The chosen site on bacterial Copper resistance protein C posed a problem of mixed chemistry. Its strands and loops presented hydrophobic side chains beside positive charges and polar backbone groups, so a binder had to cover the greasy parts without depriving the polar ones of partners. All structures and binding effects described here were inferred by computation, not observed in experiments.

Target sequence: MLLNRTSFVTLFAAGMLVSALAQAHPKLVSSTPAEGSEGAAPAKIELHFSENLVTQFSGAKLVMTAMPGMEHSPMAVKAAVSGGGDPKTMVITPASPLTAGTYKVDWRAVSSDTHPITGSVTFKVK

Starting binder sequence: GDNPFYVIESFAKLFGFDEDDLAEFFLELYRKGNKEHFSLYFYLAENGIELLKSEEEAVKLFSEKKGDKAERIIRKFKENYEEFRRKKLAAQ

The two are predicted to dock like this:
């Protein structure tokens, strides 16, 4: 009686499908400005993630951590956070043009299928 | 305001919750369609949660929307968060 051989194949295939669904996680793929970059003041900051965001619970804060020649405690910079046209993009729009200095974006990305992930991006404006 | 990062931070500070656990809890409530907790989240977010200094102030503010039900809804929200967190820890 070899009736159980078919069951092994079925269980293996079902296990593979479950494993594939469980592997999705939001990750920061790229940003504009890029991590560690130095350049002109951006009108907006874009964070590009590996998965669609739940915009209601995904967000970021913008802080300034140094002026030219002087580091300081993080100072909040007023900015609005919105979704991009692409559902994987978070847009941070400063309320006023950024001055020269070092900036840090602390972000939280929430997707529908995974735990929230946090991280940061640092860039300089000259 | 319009920045969920600060809204979740403010909720976590008011109730003594972990920010990441709270974000995950709100996602679960969103998936399940919990209207009362969703109403709490959006009403406080739209009406200045960042300015609140205590849970008592949150109850008072939410009472403008829910009247005498506001305190019960907030208590149930806290109970559901603690249950969520207990289940999460047990699964680790």
């Amino acid at each position: 009686m070899l009736l159980n051989r078919t069951s092994f194949v079925t269980l293996f295939a079902a296990g593979m499908l479950v494993s594939a669904l469980a592997q999705a996680h939001p990750k920061l793929v790229s940003s504009t400005p890029a991590e560690g970059s130095e350049g002109a003041a951006p009108a907006k900051i874009e964070l590009h993630f590996s998965e669609n965001l739940v915009t209601q619970f995904s967000g970021a804060k913008l802080v300034m951590t140094a002026m030219p020649g002087m580091e300081h405690s993080p100072m909040a910079v007023k900015a609005a956070v919105s979704g991009g046209g692409d559902p994987k993009t978070m847009v941070i729009t400063p309320a006023s043009p950024l001055t020269a200095g070092t900036y840090k974006v602390d972000w939280r990305a929430v997707s529908s299928d995974t735990h929230p992930i946090t991280g940061s991006v640092t860039f300089k404006v000259k | 305001g319009d920045n969920p990062f600060y809204v979740i931070e403010s909720f976590a500070k008011l109730f003594g919750f972990d920010e990441d656990d709270l974000a995950e809890f709100f996602l679960e409530l969103y998936r399940k369609g919990n209207k009362e907790h969703f109403s709490l989240y959006f009403y406080l977010a739209e009406n200045g949660i960042e300015l609140l200094k205590s849970e008592e102030e949150a109850v008072k503010l939410f009472s403008e929307k829910k009247g005498d039900k506001a305190e019960r809804i907030i208590r149930k929200f806290k109970e559901n968060y603690e249950e969520f967190r207990r289940k999460k820890l047990a699964a680790q």

The binder, a 92-residue miniprotein, met the target with a short loop and three helices. The loop and helix 1 lay along target residues Gln56 to Lys61, helix 2 reached from target Phe57 across to Arg108 and Pro116, and helix 3 touched target Gln56 and Phe57. Each variant was made from the best binder so far, the incumbent, and compared with it.

## Variant 1: Phe26Leu and Phe38Ile

Phe26Leu in helix 2 and Phe38Ile in helix 3 replaced two binder rings that rested against target Phe57. Together they gave a predicted gain, and the variant became the incumbent. Leu26 kept its contact with that ring, whereas Ile38 only grazed it. Binder Tyr30 acquired a hydrogen bond to target Gln56, while binder Tyr41 lost one to that residue's backbone. Smaller aliphatic side chains may have eased crowding, but neither change could be credited alone.

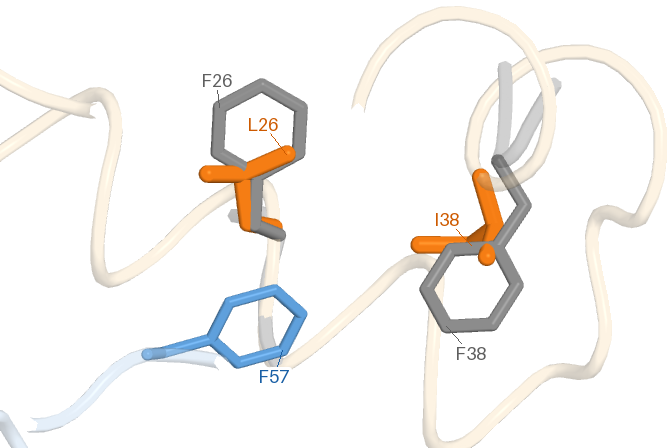
Phe26Leu and Phe38Ile are shown beside target Phe57, with old side chains gray, new ones orange and the target blue. These views use one predicted model apiece and draw its polar contacts as dashes; the text goes by what most predictions agree on, which may be fewer bonds.

## Variant 2: Asn3Arg

In the binder's opening loop, Asn3 hydrogen-bonded to the backbone of target Ala60 and touched target Val81. Asn3Arg was predicted to be very harmful. No reliable bound arrangement emerged, perhaps because arginine was too long to reproduce a close-range backbone bond.

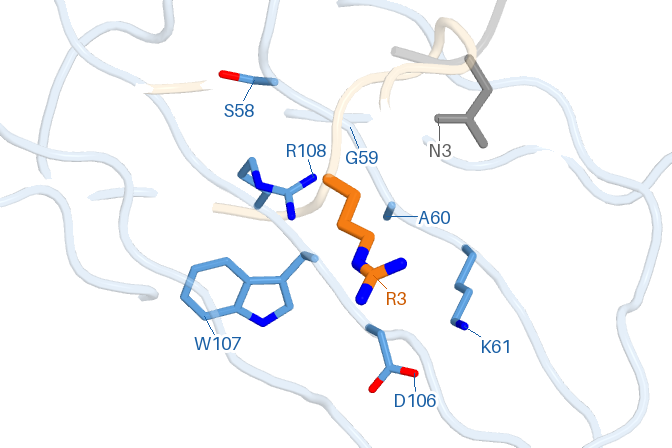
Asn3Arg is laid onto the incumbent's pose, near target Ala60, Lys61 and Arg108.

## Variant 3: Asn3Leu

Asn3Leu put a nonpolar side chain of similar size where the binder's asparagine had met target Ala60 and Val81. A large predicted loss followed, and the binder could not be placed with confidence. Leucine has no side-chain amide, which suggested that size alone could not replace the hydrogen bond.

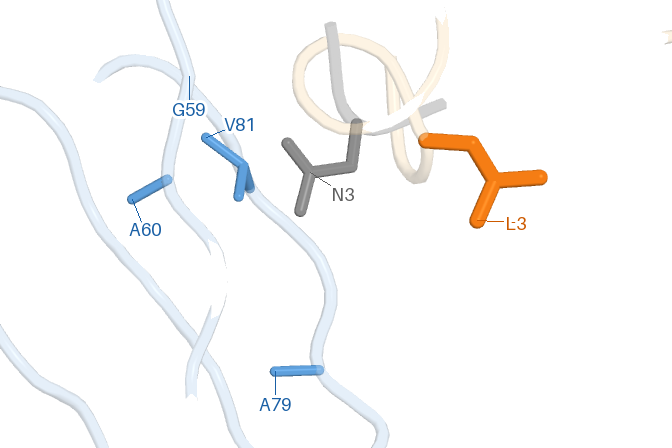
Asn3Leu is superimposed on the incumbent's pose, beside target Ala60 and Val81.

## Variant 4: Pro4Met

Binder Pro4, at the start of helix 1, nestled against target Gln56, Phe57 and Ser58. Pro4Met brought a steep predicted loss and left the binding geometry uncertain. Proline's ring restricts the backbone and suits the first turn of a helix, a role that flexible methionine probably could not fill.

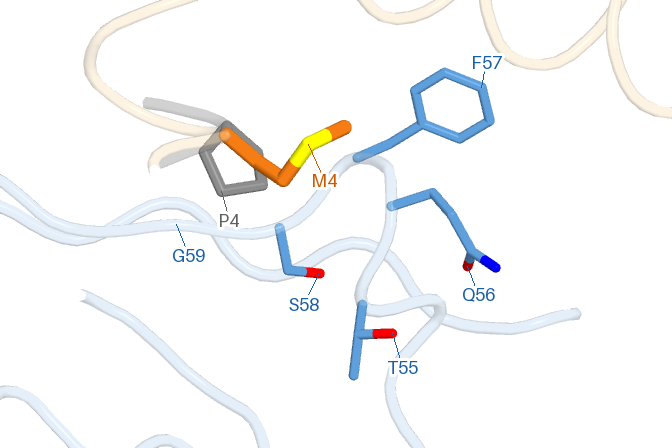
Pro4Met appears against target residues Thr55 to Gly59.

## Variant 5: Pro4Asn

Pro4Asn offered a short polar side chain to the same target stretch, Gln56 to Ser58. The change was predicted to be strongly harmful, and no dependable complex was obtained. Shortness was apparently no substitute for the shape and rigidity of the ring.

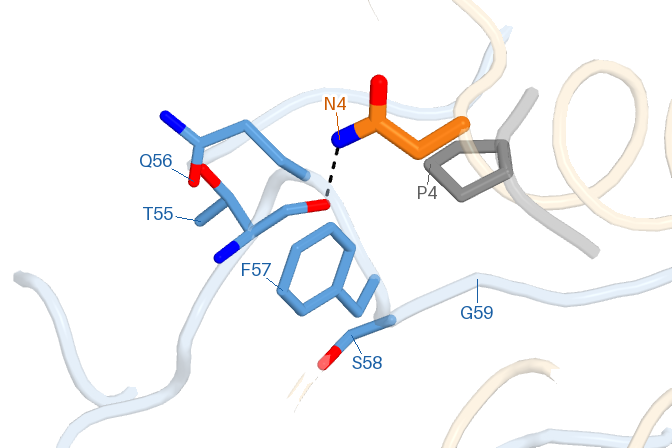
Target residues Thr55 to Gly59 are drawn around Pro4Asn.

## Variant 6: Leu26Tyr

Leu26Tyr returned an aromatic ring to the helix 2 position where leucine touched target Phe57. The predicted loss was large, with no trustworthy placement of the binder. Phenylalanine had been accommodated here in the starting design, so the trouble may have been tyrosine's hydroxyl, which is costly to bury without a partner.

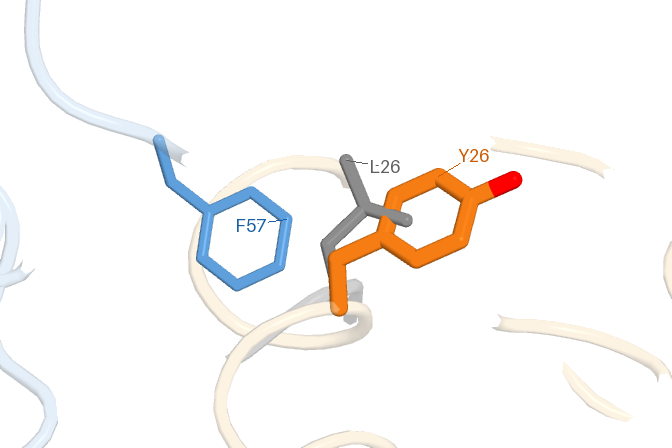
Leu26Tyr is shown next to target Phe57.

## Variant 7: Glu9Phe

Binder Glu9, in helix 1, only brushed target Lys61. Glu9Phe was predicted to be severely harmful, leaving the complex unresolved. So faint a contact did not readily explain this, though the glutamate may have supplied longer-range attraction to the lysine.

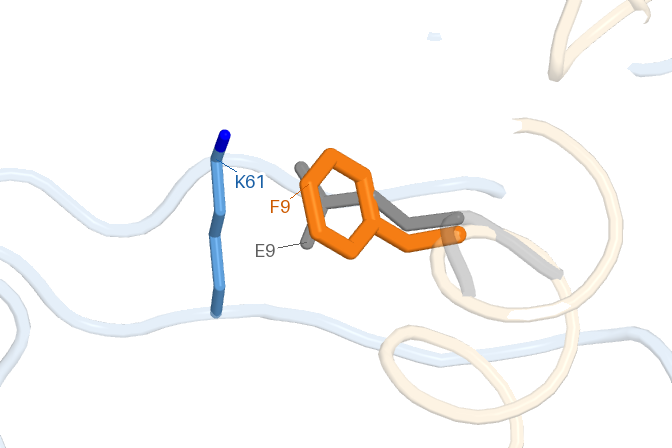
Glu9Phe is drawn with target Lys61.

## Variant 8: Asn3Val

Asn3Val placed a small, branched side chain at the binder's loop contact with target Ala60 and Val81. The result was a heavy predicted loss, without a credible bound structure. Like arginine and leucine, valine presumably could not stand in for the short amide's bond to the target backbone.

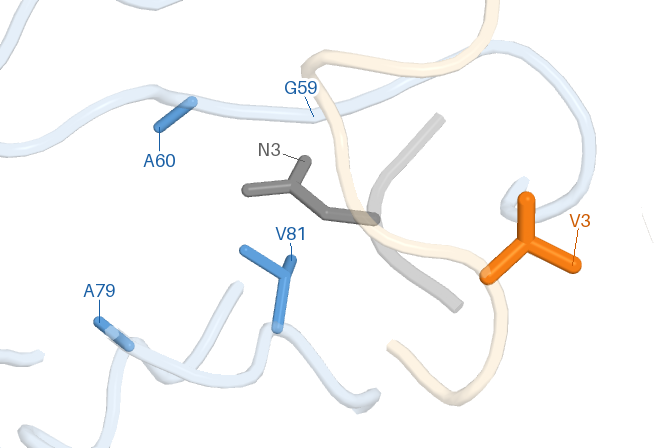
Asn3Val is overlaid on the incumbent's pose, near target Ala60 and Val81.

## Variant 9: Ala23Val

Ala23Val added two methyl groups to a helix 2 residue that touched target Pro116. This produced a large predicted gain and was carried forward. Val23 reached target Arg108 and Val110 as well as Pro116. Elsewhere, binder Leu27 picked up target Phe57, and binder Ile8 lost target Arg108. Valine probably filled nonpolar space that alanine had left open.

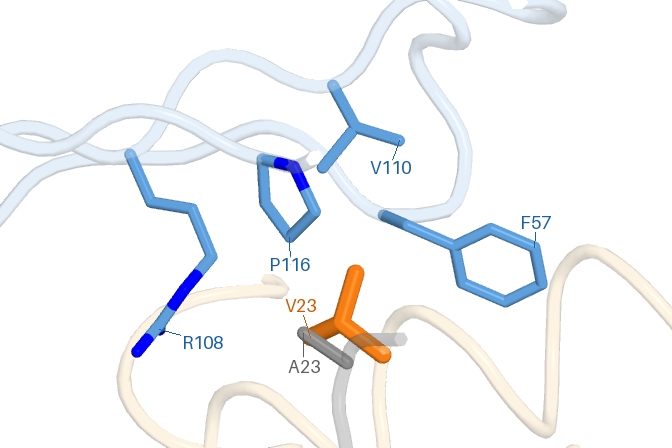
Ala23Val is shown among target Phe57, Arg108, Val110 and Pro116.

## Variant 10: Asp20Trp

Binder Asp20, in helix 2, formed a salt bridge with target Arg108. Asp20Trp was predicted to be highly harmful. The tryptophan lay against target Arg108 and Thr118, but the binder shifted. Its Asn3 traded the backbone bond at target Ala60 for one at Val81, and its Pro4 left target Phe57. The new packing seemingly could not repay the lost charge pair and the displacement.

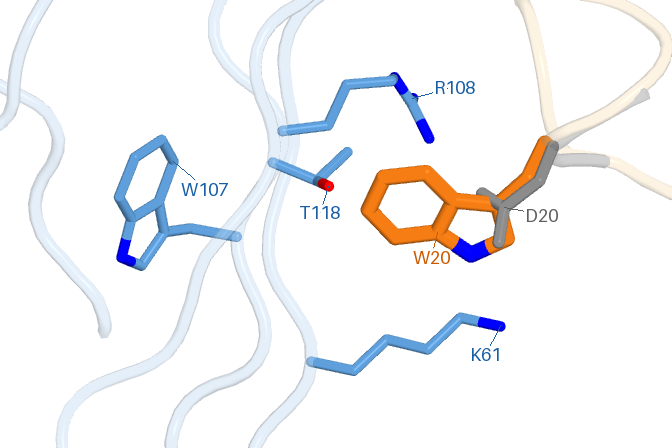
Asp20Trp appears near target Arg108 and Thr118, with the old binder laid onto the new pose.

## Variant 11: Pro4Arg and Phe5Met

Pro4Arg and Phe5Met altered neighbours in helix 1, where the proline touched target Gln56 to Ser58 and the phenylalanine spanned target Gly59 to Lys61 and Asp106 to Arg108. The pair caused a major predicted loss, and no convincing pose remained. Other replacements of the proline had done badly alone, so the methionine's share was unknown.

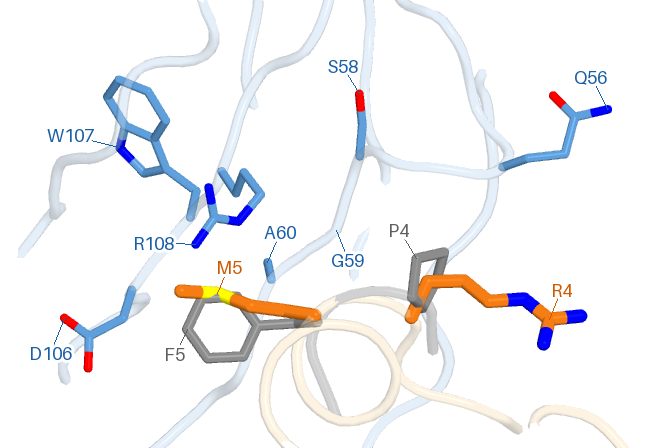
Pro4Arg and Phe5Met are shown with target residues including Gln56, Gly59 and Arg108.

## Variant 12: Pro4Phe

Pro4Phe exchanged the binder's small ring beside target Gln56, Phe57 and Ser58 for an aromatic one. The prediction was a large loss, with the binder's position undetermined. Extra hydrophobic surface apparently did not make up for proline's compact fit.

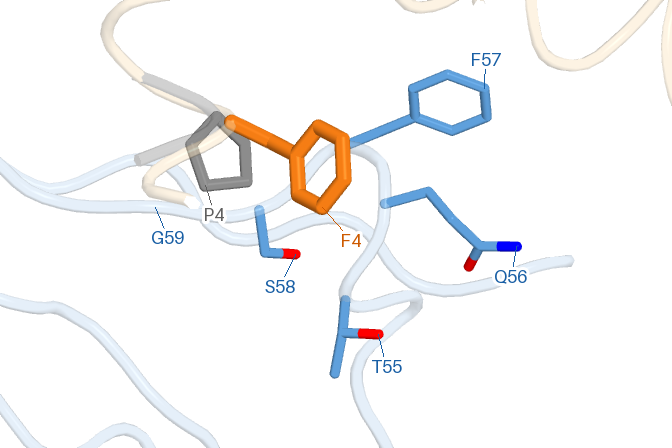
Pro4Phe is drawn alongside target residues Thr55 to Gly59.

## Variant 13: Glu19His

Binder Glu19 made the other salt bridge from helix 2 to target Arg108. Glu19His was predicted to be very harmful. Histidine scarcely reached the arginine, binder Phe5 lost target Asp106 and Trp107, and binder Val23 lost target Val110, although binder Asp2 gained a backbone hydrogen bond with target Val81. The missing negative charge was the likeliest cause.

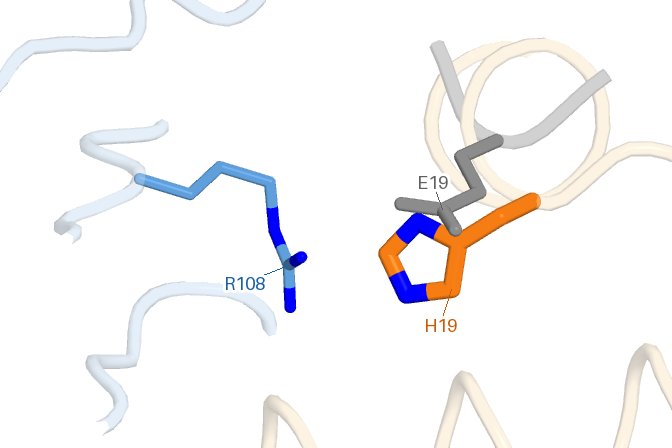
Glu19His is shown beside target Arg108.

## Variant 14: Glu24Asp

Glu24Asp shortened a helix 2 side chain that hydrogen-bonded to target His115 and leaned on both it and Pro116. This gave a predicted loss. Aspartate retained the hydrogen bond but not the packing, suggesting that glutamate's extra methylene group was useful.

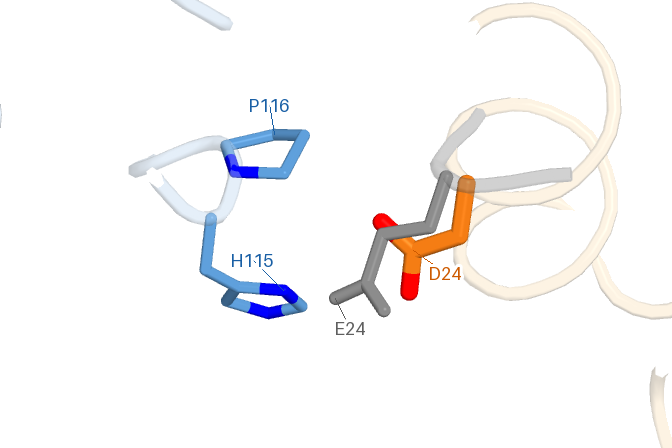
Glu24Asp appears with target His115 and Pro116.

## Variant 15: Phe42Trp

In the incumbent, binder Phe42 of helix 3 contacted target Gln56 and Phe57. Phe42Trp was predicted to be harmful. Tryptophan kept only the Gln56 contact, and binder Tyr30 lost its hydrogen bond to that glutamine. The larger ring may have crowded the target loop.

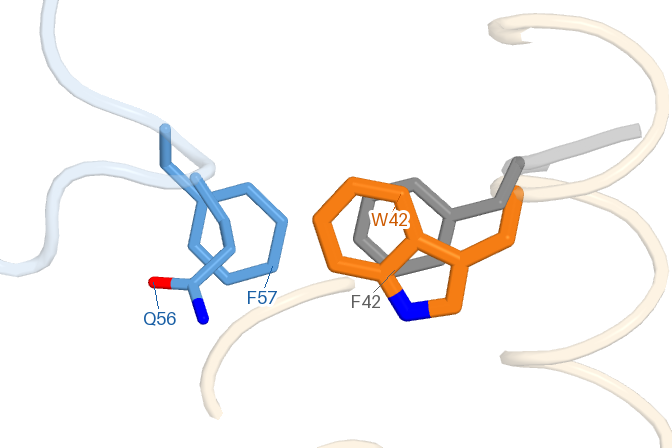
Phe42Trp is drawn near target Gln56 and Phe57.

## Variant 16: Phe42Ser

Phe42Ser put a small polar side chain in place of the same ring beside target Gln56 and Phe57. It was predicted to be helpful, and this variant became the incumbent. Serine hardly touched Gln56, but binder Tyr41 regained its bond to that residue's backbone, and binder Tyr30 settled against target Val54. Meanwhile, binder Phe5 lost target Asp106 and Trp107, and binder Val23 lost target Val110. Less bulk plausibly let the tyrosines sit better, consistent with the tryptophan result.

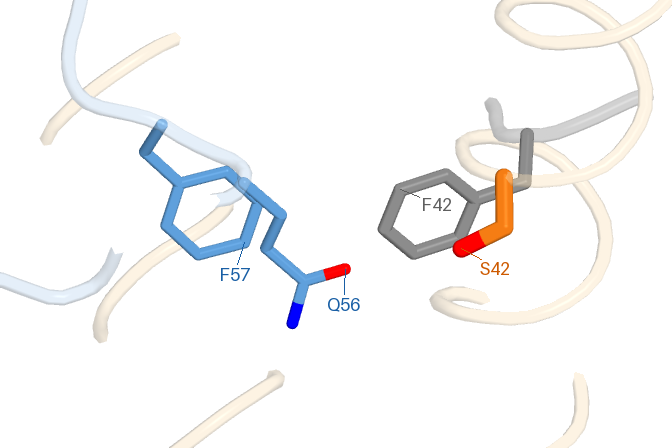
Phe42Ser is shown with target Gln56 and Phe57.

## Variant 17: Asp2Glu and Pro4Asn

Asp2Glu lengthened a binder loop residue that skimmed target Ala80 and Val81, while Pro4Asn replaced the ring against target Gln56 to Ser58. A large predicted loss resulted. Glu2 found no stable contact, whereas Asn4 hydrogen-bonded to the backbone of target Thr55 and Gln56. Binder Phe5 gained contact with target Asp106 to Arg108, but binder positions 4 and 8 both lost target Phe57. Since Pro4Asn alone had been predicted harmful in an earlier incumbent, it was the likelier cause.

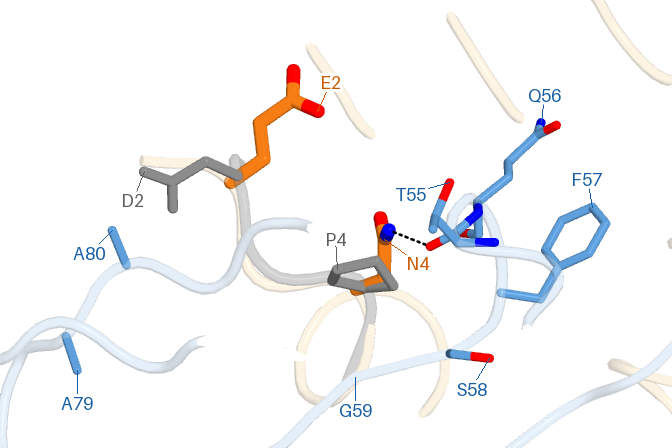
Asp2Glu and Pro4Asn appear with target Thr55 to Gly59, Ala79 and Ala80.

## Variant 18: Pro4Leu

Pro4Leu set a branched aliphatic side chain where the binder's proline had met target Gln56, Phe57 and Ser58. It was predicted to be strongly harmful, and yielded no reliable complex. This again pointed to proline's geometry as more important than its hydrophobicity.

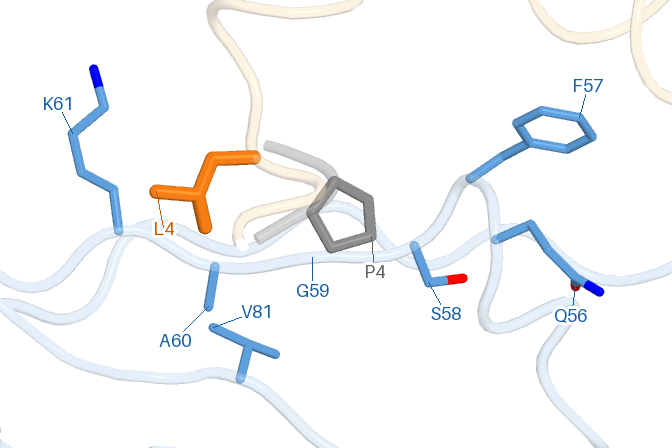
Pro4Leu is drawn with target Gln56 to Lys61 and Val81.

## The final design and the site's preferences

Variant 16 was the best overall. It carried Ala23Val, Phe26Leu, Phe38Ile and Phe42Ser, with a confidently modelled interface and a large predicted gain over the start.

Final binder sequence: GDNPFYVIESFAKLFGFDEDDLVEFLLELYRKGNKEHISLYSYLAENGIELLKSEEEAVKLFSEKKGDKAERIIRKFKENYEEFRRKKLAAQ

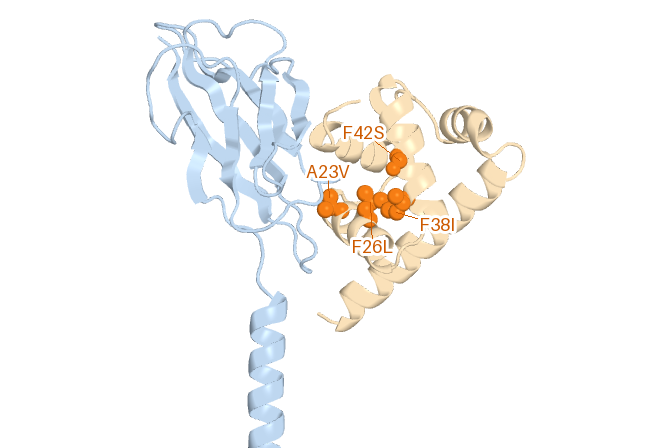
The whole final complex shows the target in pale blue and the binder in pale orange, with side chains that differ from the start as orange spheres.

Near the binder's N-terminus, the predictions favored asparagine at position 3, bonded to the backbone of target Ala60, and proline at position 4, fitted against target Gln56 to Ser58. Every replacement tried at either position gave a large predicted loss. Binder Phe5 covered the adjoining target strand, though it was never changed alone.

Along helix 2, they favored acidic residues at binder positions 19 and 20 to pair with target Arg108, valine over alanine at 23, and glutamate over aspartate at 24 beside target Pro116. Target Phe57 was enclosed by binder Pro4, Ile8, Leu26, Tyr30 and Tyr41. Around it, leucine at binder position 26 and isoleucine at 38 were jointly preferred to two phenylalanines, and serine at 42 was preferred to either ring tried.

The predictions argued against trading the binder's acids at 9, 19 or 20 for rings, putting tyrosine at 26, or adding bulk at 42. Overall, they favored compact nonpolar side chains against the target's hydrophobic patches, with the backbone hydrogen bonds and charge pairs kept intact.